Client: The target is an MGMT family protein from Verrucomicrobiae: MAAAGSEASERLRAEVLRLVALIPEGRFTTYGSIAFRLKVNPRRVAWFLARLSPEEAGVLPWHRVVAAEGRISRGMDPALRAEQQELLEAEGLEIDGKGFVLDPDRHFHAIRS

The starting nanobody is: QVQLQESGGGLVQPGGSLRLSCAASGTISIFWHMGWYRQAPGKERELVASITYSGRTYYAESVEGRFTISRDNVKNTLYLQMNSLKPEDTAMYYCRDNAGSSWGQGTQVTVSS

A model of the two together, with the target as the first chain:
């Protein structure tokens, strides 16, 4: 079987990372918002973000991508959830005890392009 | 793909110590987080400890204060120092690359009382 998805998958990955790179400090978007823009399942977006290299994770604001309603994903490893929360809080966002970003409409970054 | 090889398990008396190692091989972009899991007979696999590339850690409550996870990013090796071992720590221990969903083959830890 041809590696039918490899070139398309590489292009999709690049688009996901490009959109993530555009999320401004102090703002967040959701897996669903990126997925809707790219016409893919949100799980595909999560799949790519789970496979960042350490170098990519150091420069891309992966922490600004959360689950629906501004929730830090419960599917993430607990060490990663804590790291994401710390990074978001360092940017001025408040996270409640259930993992939701407070005042989410004010901090939401819409995917437009 | 990454291949993971656990070692360091064995038979130990209650109160003893063991150090588990997980060597990652292959073409490695070191995963930005990894973890140790364990599975006792008849039970589900449970997360014991995890660590991100930046060094943020998580420990299950049952092992907090007794186990220490660490990683050597140069050798691509994950460690679990297990102190004050109890019979309930008896299990097969697995390392995992959470980004790639890769599992090792496991190393048996038996704490006999």
């Amino acid at each position: 079987m041809a590696a039918a998805g490899s070139e398309a998958s590489e292009r999709l990955r690049a688009e996901v990372l490009r959109l993530v790179a555009l999320i401004p400090e102090g703002r967040f978007t959701t897996y669903g918002s990126i997925a809707f823009r790219l016409k893919v399942n949100p799980r595909r977006v999560a799949w790519f973000l789970a496979r960042l290299s350490p170098e990519e994770a150091g420069v891309l604001p992966w922490h600004r991508v959360v689950a629906a309603e501004g929730r830090i994903s419960r599917g993430m490893d607990p060490a990663l959830r804590a790291e994401q929360q710390e990074l978001l809080e360092a940017e001025g966002l408040e996270i409640d005890g259930k993992g939701f970003v407070l005042d989410p409409d004010r901090h939401f970054h819409a995917i437009r392009s | 793909q990454v291949q993971l090889q656990e070692s360091g398990g064995g038979l130990v008396q209650p109160g003893g110590s063991l150090r588990l190692s997980c060597a990652a091989s292959g073409t490695i972009s070191i995963f930005w987080h990894m973890g140790w899991y364990r599975q006792a007979p008849g039970k589900e696999r449970e997360l014991v400890a995890s660590i991100t590339y930046s060094g943020r850690t998580y420990y299950a409550e049952s092992v907090e204060g007794r186990f220490t996870i660490s990683r050597d990013n140069v050798k691509n090796t994950l460690y679990l120092q297990m102190n004050s071992l109890k019979p309930e720590d008896t299990a097969m221990y697995y390392c995992r690359d959470n980004a790639g969903s890769s599992w090792g083959q496991g190393t048996q830890v038996t704490v006999s009382s």

Consultant: Every structure and binding outcome here is predicted by computation, not measured.

Client: Numbering each chain sequentially, the first nanobody mutation is p.Trp32Leu. In CDR1, Trp32 rests against target Ala57, Trp62 and Leu80. What happens?

Consultant: The mutation is computed to be unfavorable, so the starting design stays. No reliable binding pose emerges, perhaps because leucine covers less of that nonpolar patch and nothing else compensates.

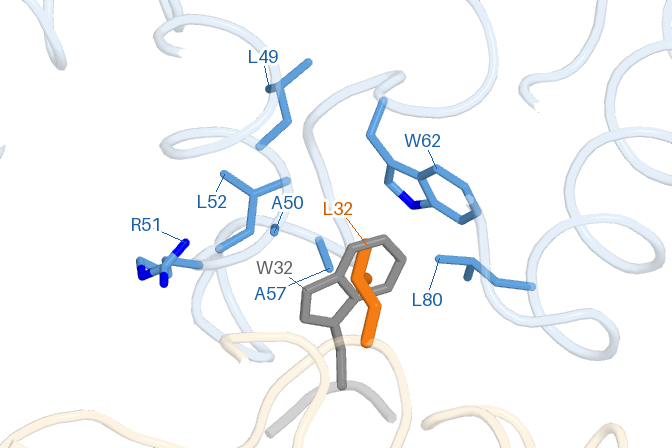
The p.Trp32Leu site near target Ala57, Trp62 and Leu80, with the old side chain gray, the new one orange and target residues blue. In every panel, a dashed line is a polar contact in that particular model; some don't hold up in repeat predictions, and the text doesn't count them.

Client: What about p.Trp32Leu + p.Tyr53Trp + p.Ser54Arg? Besides Trp32, this replaces CDR2's Tyr53, which touches target Pro54, and Ser54, which hydrogen-bonds to target Glu83.

Consultant: Together they are computed to be strongly favorable, and all three carry forward. Leu32 meets target Leu52, Trp53 spans target Pro54, Ala57 and Gly58, and Arg54 forms a salt bridge with target Glu83. The broader ring and the charge pair plausibly help, though their shares can't be separated.

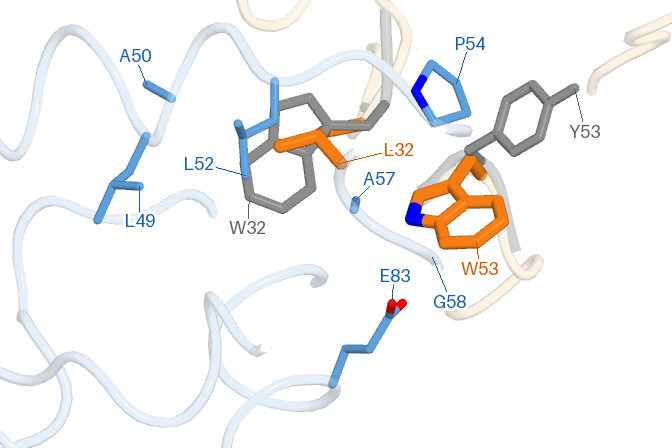
Mutations p.Trp32Leu + p.Tyr53Trp with target Leu52, Pro54, Ala57 and Gly58.

Client: Next is p.His33Val + p.Asn98Ile + p.Ser101Gly. CDR1's His33 lies against target Asp77. In CDR3, Asn98 hydrogen-bonds to the backbone of target Ala50, while Ser101 has no stable partner.

Consultant: This variant is computed to be strongly unfavorable and is dropped. It has no dependable placement on the target. Isoleucine can't make asparagine's side-chain hydrogen bond, which may contribute, but any of the three could be involved.

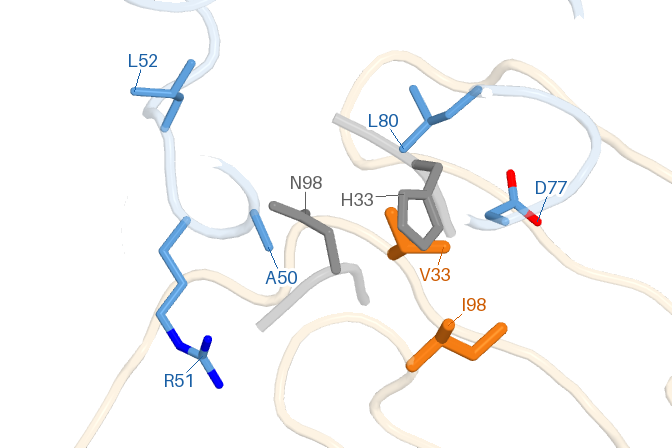
Mutations p.His33Val + p.Asn98Ile with target Ala50, Asp77 and Leu80.

Client: And p.Ala99Gly? Ala99, in CDR3, makes a backbone hydrogen bond to target Arg51.

Consultant: It is computed to be unfavorable. That bond survives, but the nanobody shifts, separating Trp53 from target Ala57 and breaking Asn98's bond to target Ala50. Glycine may loosen the loop in this setting.

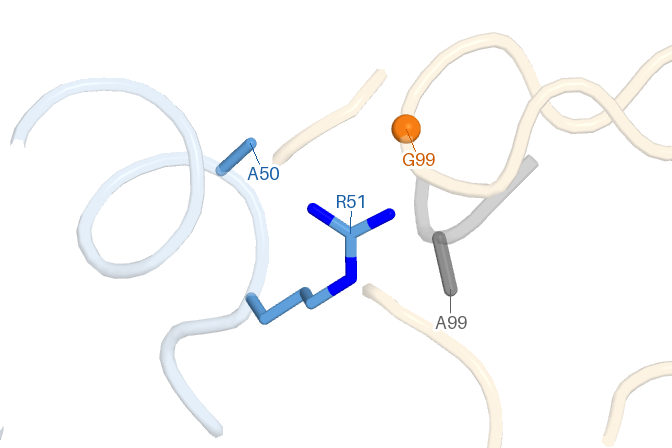
Mutation p.Ala99Gly beside target Ala50 and Arg51.

Client: How does p.Arg56His + p.Tyr58Ser fare? In CDR2, Arg56 touches target Ala82 and forms a salt bridge with target Glu86, while Tyr58 covers target Pro78 and Ala79.

Consultant: The pair is computed to be highly unfavorable, with no convincing pose. Histidine is shorter than arginine and mostly neutral, and serine has no ring, so both a charge pair and a packing surface are probably lost along this target helix.

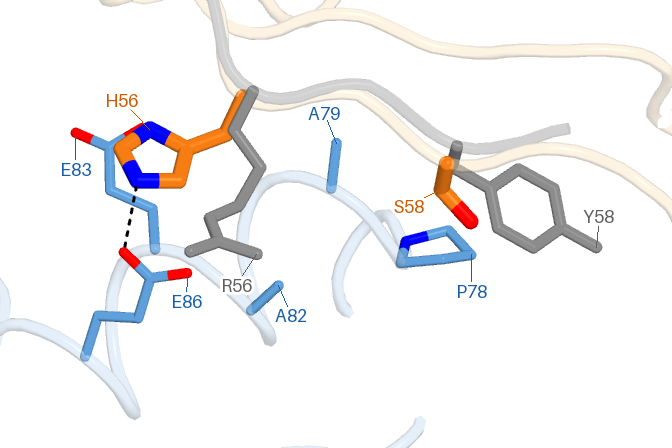
Mutations p.Arg56His + p.Tyr58Ser with target Pro78, Ala79, Ala82 and Glu86.

Client: Consider p.Ile30Pro + p.Tyr58His. CDR1's Ile30 only grazes target Leu52, and Tyr58 sits on target Pro78 and Ala79.

Consultant: Against the best design so far, this is computed to be unfavorable. His58 keeps both of tyrosine's partners, and Pro30 brushes target Pro54. The contacts don't explain the decline, though a smaller ring or a stiffer loop might.

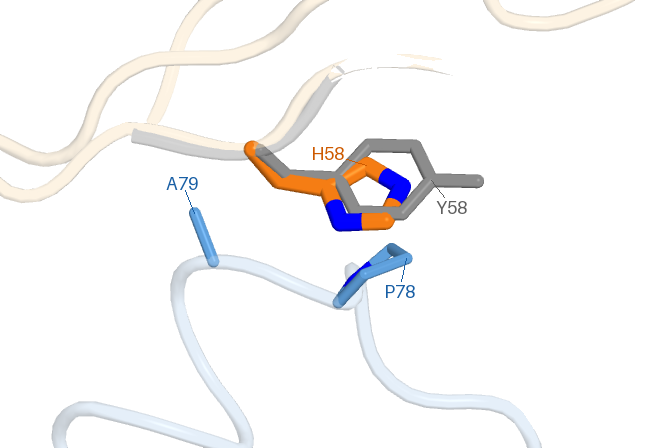
Mutation p.Tyr58His beside target Pro78 and Ala79.

Client: What of p.Thr57Val + p.Tyr58Ser + p.Ala99Thr? CDR2's Thr57 skims target Ala79, Tyr58 covers target Pro78 and Ala79, and Ala99 has its backbone bond to target Arg51.

Consultant: The combination is computed to be strongly unfavorable, and its position on the target is uncertain. Both variants containing Ser58 fare badly, which suggests the ring matters, although neither isolates it.

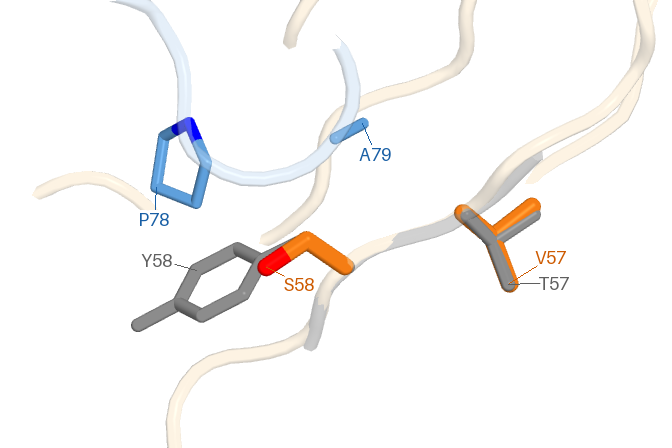
Mutations p.Thr57Val + p.Tyr58Ser overlaid on the earlier design's pose, with target Pro78 and Ala79.

Client: Then comes p.Ser50Lys + p.Arg54Asn + p.Thr57Val, all in CDR2. Ser50 hydrogen-bonds to target Asp77, Arg54 pairs with target Glu83, and Thr57 just reaches target Ala79.

Consultant: These are computed to be very unfavorable. No clear binding mode appears. Lysine may be too long for serine's spot despite the acid nearby, and asparagine can't replace a salt bridge.

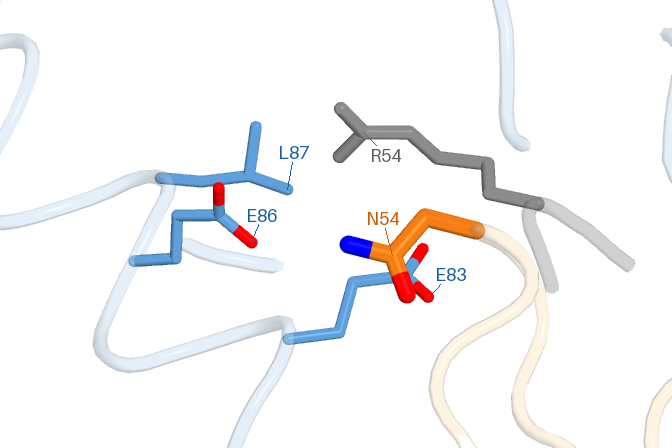
Mutation p.Arg54Asn overlaid on the earlier design's pose, with target Glu83, Glu86 and Leu87.

Client: How about p.Leu32Gln + p.Thr52Ser + p.Arg54Asp? Leu32 touches target Leu52. CDR2's Thr52 nestles against target Ala79 and Leu80 and hydrogen-bonds to target Glu83, which is also Arg54's partner.

Consultant: By a wide margin, the variant is computed to be unfavorable, and it lacks a trustworthy pose. Aspartate would likely repel target Glu83, while the other two mutations give up nonpolar surface.

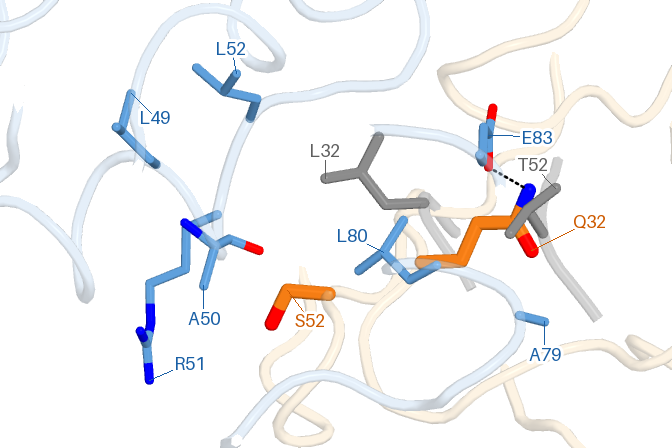
Mutations p.Leu32Gln + p.Thr52Ser with target Leu52, Ala79, Leu80 and Glu83.

Client: And p.Phe31Asp + p.Thr52Asn + p.Arg54His? CDR1's Phe31 lightly touches target Pro54, while Thr52 and Arg54 both engage target Glu83.

Consultant: This set is also computed to be strongly unfavorable. The nanobody can't be placed with confidence. Disturbing two partners of target Glu83 at once is a plausible cause, though the new charge on CDR1 could contribute.

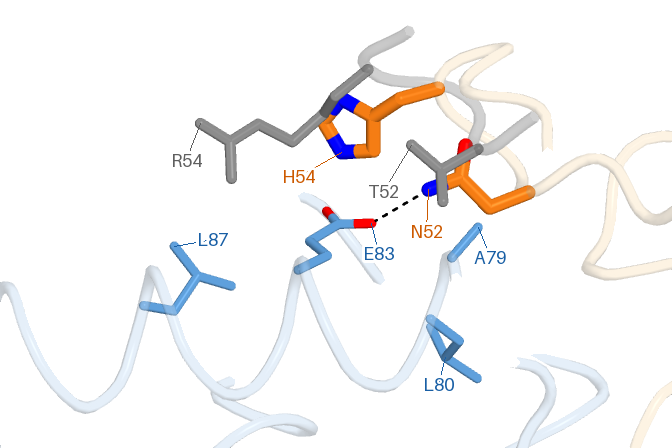
Mutations p.Thr52Asn + p.Arg54His with target Ala79, Leu80 and Glu83.

Client: What does p.Ser50Ile do alone? Ser50 has that hydrogen bond to target Asp77.

Consultant: On its own it is computed to be highly unfavorable, leaving no reliable pose. Isoleucine removes the hydroxyl and puts nonpolar bulk beside a carboxylate. Along with the Lys50 variant, this suggests the position needs something small and polar.

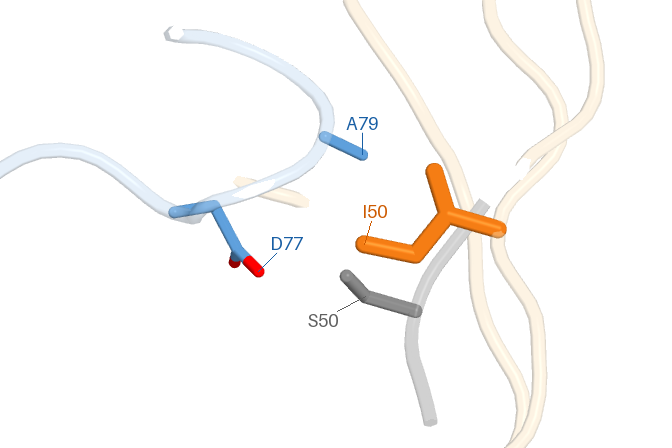
Mutation p.Ser50Ile beside target Asp77 and Ala79.

Client: Take p.Phe31Val + p.Arg54Asn. Phe31 grazes target Pro54, and Arg54 makes the salt bridge to target Glu83.

Consultant: The result is computed to be strongly unfavorable, again without a settled pose. Every replacement of Arg54 so far accompanies a large decline, which points toward the salt bridge, but other mutations are always present.

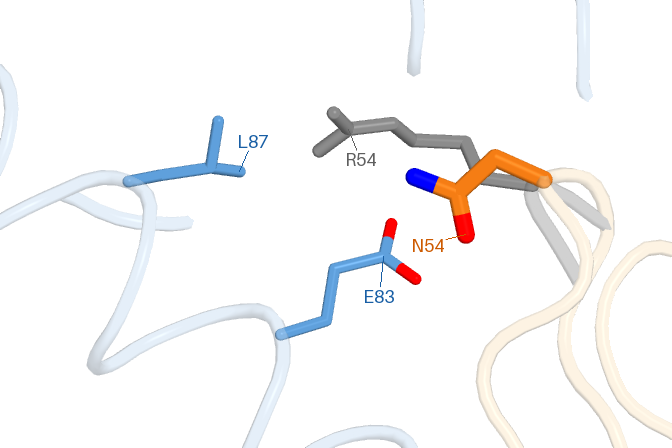
Mutation p.Arg54Asn overlaid on the earlier design's pose, with target Glu83 and Leu87.

Client: What about p.His33Val + p.Ala99Gly? His33 lies against target Asp77, and Ala99 bonds through its backbone to target Arg51.

Consultant: This pairing is computed to be favorable, and both mutations join the best design so far. Val33 and Gly99 keep the same partners, so the contacts offer little explanation. Since Gly99 alone is a setback, Val33 makes the difference here, perhaps by fitting more compactly. The earlier variant containing Val33 may have suffered from its different CDR3.

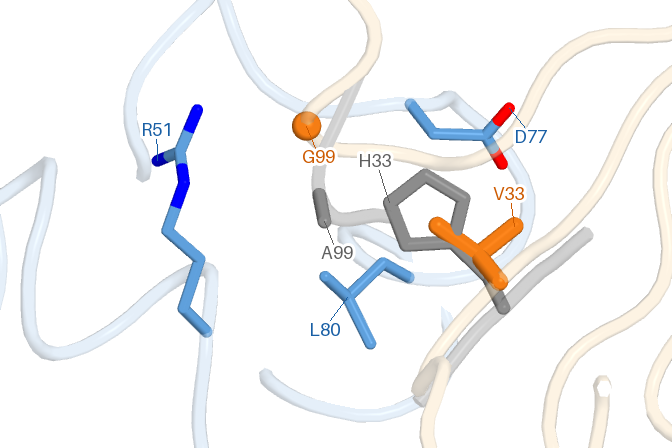
Mutations p.His33Val + p.Ala99Gly with target Arg51, Asp77 and Leu80.

Client: Next is p.Ile30Asn. Ile30 now has glancing contact with target Leu52, Ser53 and Pro54.

Consultant: The mutation is computed to be favorable and is kept. Asn30 brushes the same three residues, while Trp53 loses contact with target Ala57. No new bond accounts for the gain, though a polar side chain may suit this edge of the interface better.

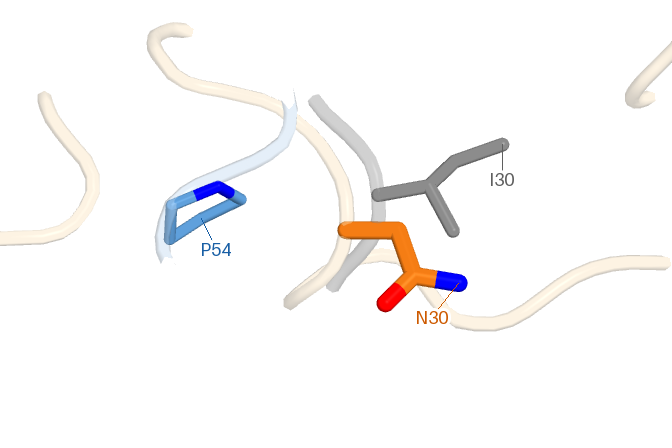
Mutation p.Ile30Asn beside target Pro54.

Client: And p.Phe31Ile + p.Asn98Val + p.Ser101Gly? Phe31 skims target Pro54, Asn98 now only grazes target Ala50 and Leu80, and Ser101 has no lasting contact.

Consultant: Overall this is computed to be about neutral, and it isn't adopted. Ile31 brushes target Pro54, Val98 brushes target Asp77, and Gly101 finds no steady partner. Val33 gains target Leu80 and Trp53 regains target Ala57, without net benefit. The three mutated positions seem peripheral in this design.

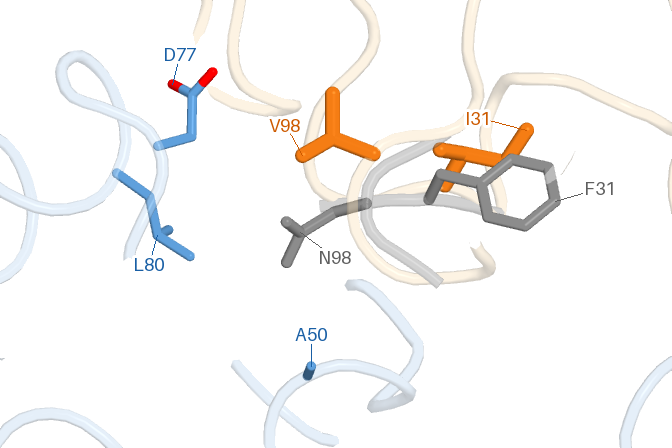
Mutations p.Phe31Ile + p.Asn98Val with target Ala50, Asp77 and Leu80.

Client: What does p.Leu32Trp do? It restores the starting residue where Leu32 rests on target Leu52 and Pro54.

Consultant: The reversal is computed to be strongly unfavorable. Trp32 reaches target Ala50, Ala57, Trp62 and Leu80 and hydrogen-bonds to the backbone of target Leu52. Packing grows elsewhere too, yet Arg56 loses a salt bridge it now has with target Glu83. Tryptophan is preferred here in the starting design, so context matters. Next to Trp53, a second large ring may push CDR2 out of its best position.

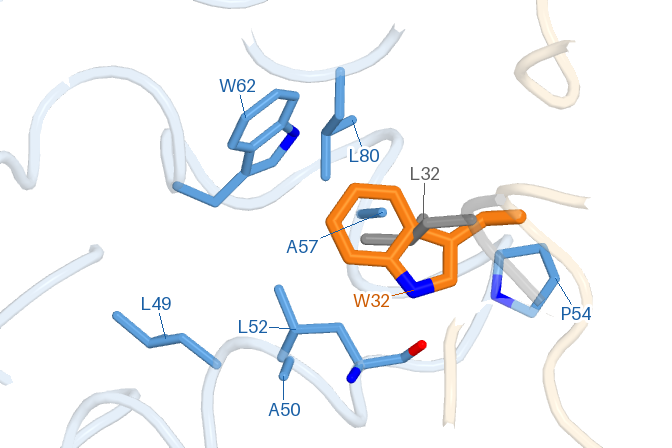
Mutation p.Leu32Trp with target Ala50, Leu52, Ala57, Trp62 and Leu80.

Client: How does p.Asn30Asp + p.Trp53Leu + p.Gly99Asn compare? Asn30 skims target Leu52, Ser53 and Pro54, Trp53 lies on target Pro54 and Trp62, and Gly99 has the backbone bond to target Arg51.

Consultant: It is computed to be very unfavorable. Asp30 grazes only target Pro54, Leu53 keeps that proline but misses target Trp62, and Asn99 touches target Arg51 without the bond. Leu32 trades its partners for target Leu80, and Arg56's bridge to target Glu83 goes. Several losses probably add up.

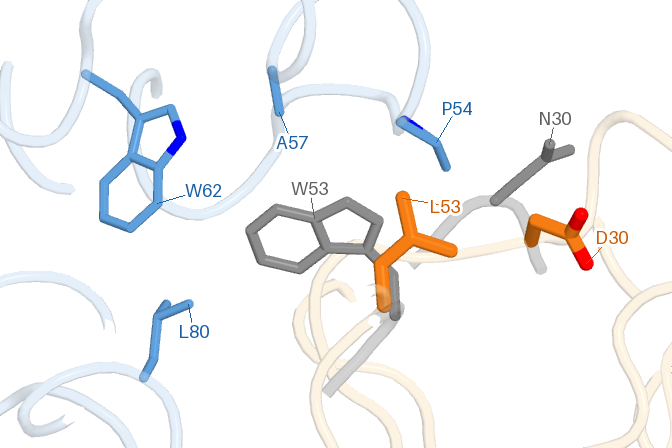
Mutations p.Asn30Asp + p.Trp53Leu with target Pro54, Ala57 and Trp62.

Client: And p.Trp53Phe alone, changing the ring that meets target Pro54 and Trp62?

Consultant: Phenylalanine is computed to be unfavorable. It holds target Pro54 but not target Trp62. Again Leu32 moves to target Leu80, and Arg56 loses its bridge to target Glu83. Tryptophan's larger ring appears to help seat the rest of the interface.

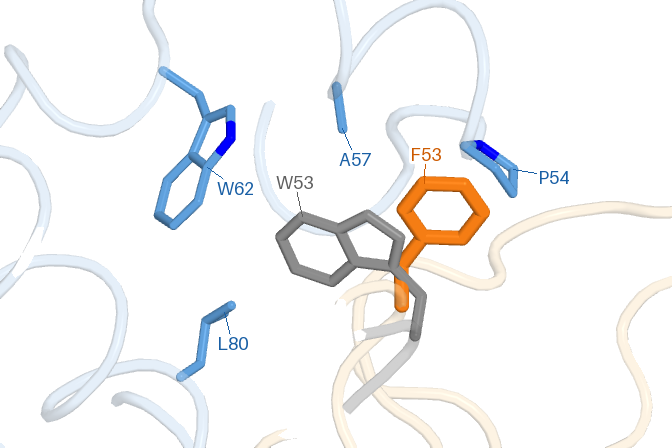
Mutation p.Trp53Phe with target Pro54, Trp62 and Leu80.

Client: What about p.Leu32Glu + p.Arg54Lys + p.Tyr58Val? Leu32 contacts target Leu52 and Pro54, Arg54 pairs with target Glu83, and Tyr58 covers target Pro78 and Ala79.

Consultant: The trio is computed to be strongly unfavorable, with no credible pose. Lysine retains the positive charge, but glutamate brings a charge to a nonpolar patch and valine removes a ring. Either could be costly, as could losing arginine's shape.

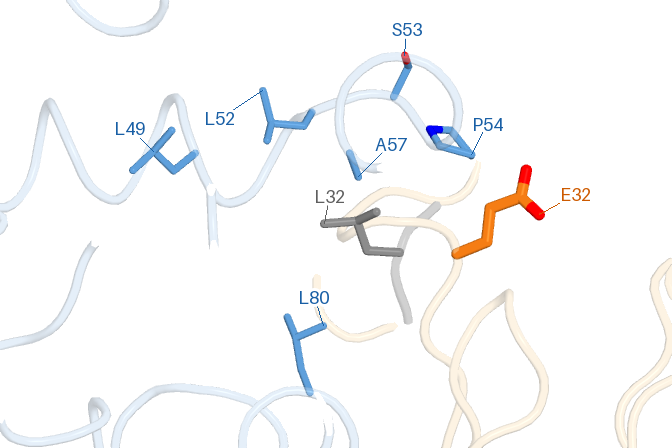
Mutation p.Leu32Glu with target Leu52, Pro54 and Leu80.

Client: Which design is best overall?

Consultant: The one carrying p.Ile30Asn + p.Trp32Leu + p.His33Val + p.Tyr53Trp + p.Ser54Arg + p.Ala99Gly. Relative to the start it is computed to be strongly favorable, and its interface is predicted with confidence.

Its sequence is: QVQLQESGGGLVQPGGSLRLSCAASGTISNFLVMGWYRQAPGKERELVASITWRGRTYYAESVEGRFTISRDNVKNTLYLQMNSLKPEDTAMYYCRDNGGSSWGQGTQVTVSS

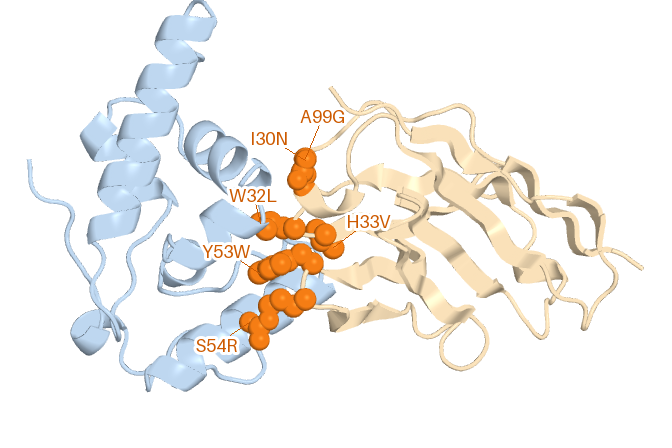
The whole final complex, with the target pale blue, the nanobody pale orange and side chains that differ from the start as orange spheres.

Client: So what does this target want from a binder?

Consultant: The predictions favor an interface carried mainly by CDR2. Against the target's acidic residues, they favor Arg54 and Arg56 pairing with target Glu83, Arg56 also reaching target Glu86, and the small hydroxyl side chains of Ser50 and Thr52 bonding to target Asp77 and Glu83, respectively. Tyr58 covers target Pro78 and Ala79, with framework Leu47 also meeting that proline. Of these binder residues, only Ser50 has the support of a single mutation.

On the nonpolar patch, they favor a large ring, Trp53, on target Pro54 and Trp62, with the more modest Leu32 beside it. They also prefer polar Asn30 at the rim, and Val33 together with Gly99, whose backbone bonds to target Arg51.

They argue against bulk at binder position 50, a smaller side chain at 53, tryptophans at both 32 and 53, and combinations that remove either arginine or Tyr58. More contacts need not mean better predicted binding, and a mutation that is unfavorable alone can belong to a favorable combination.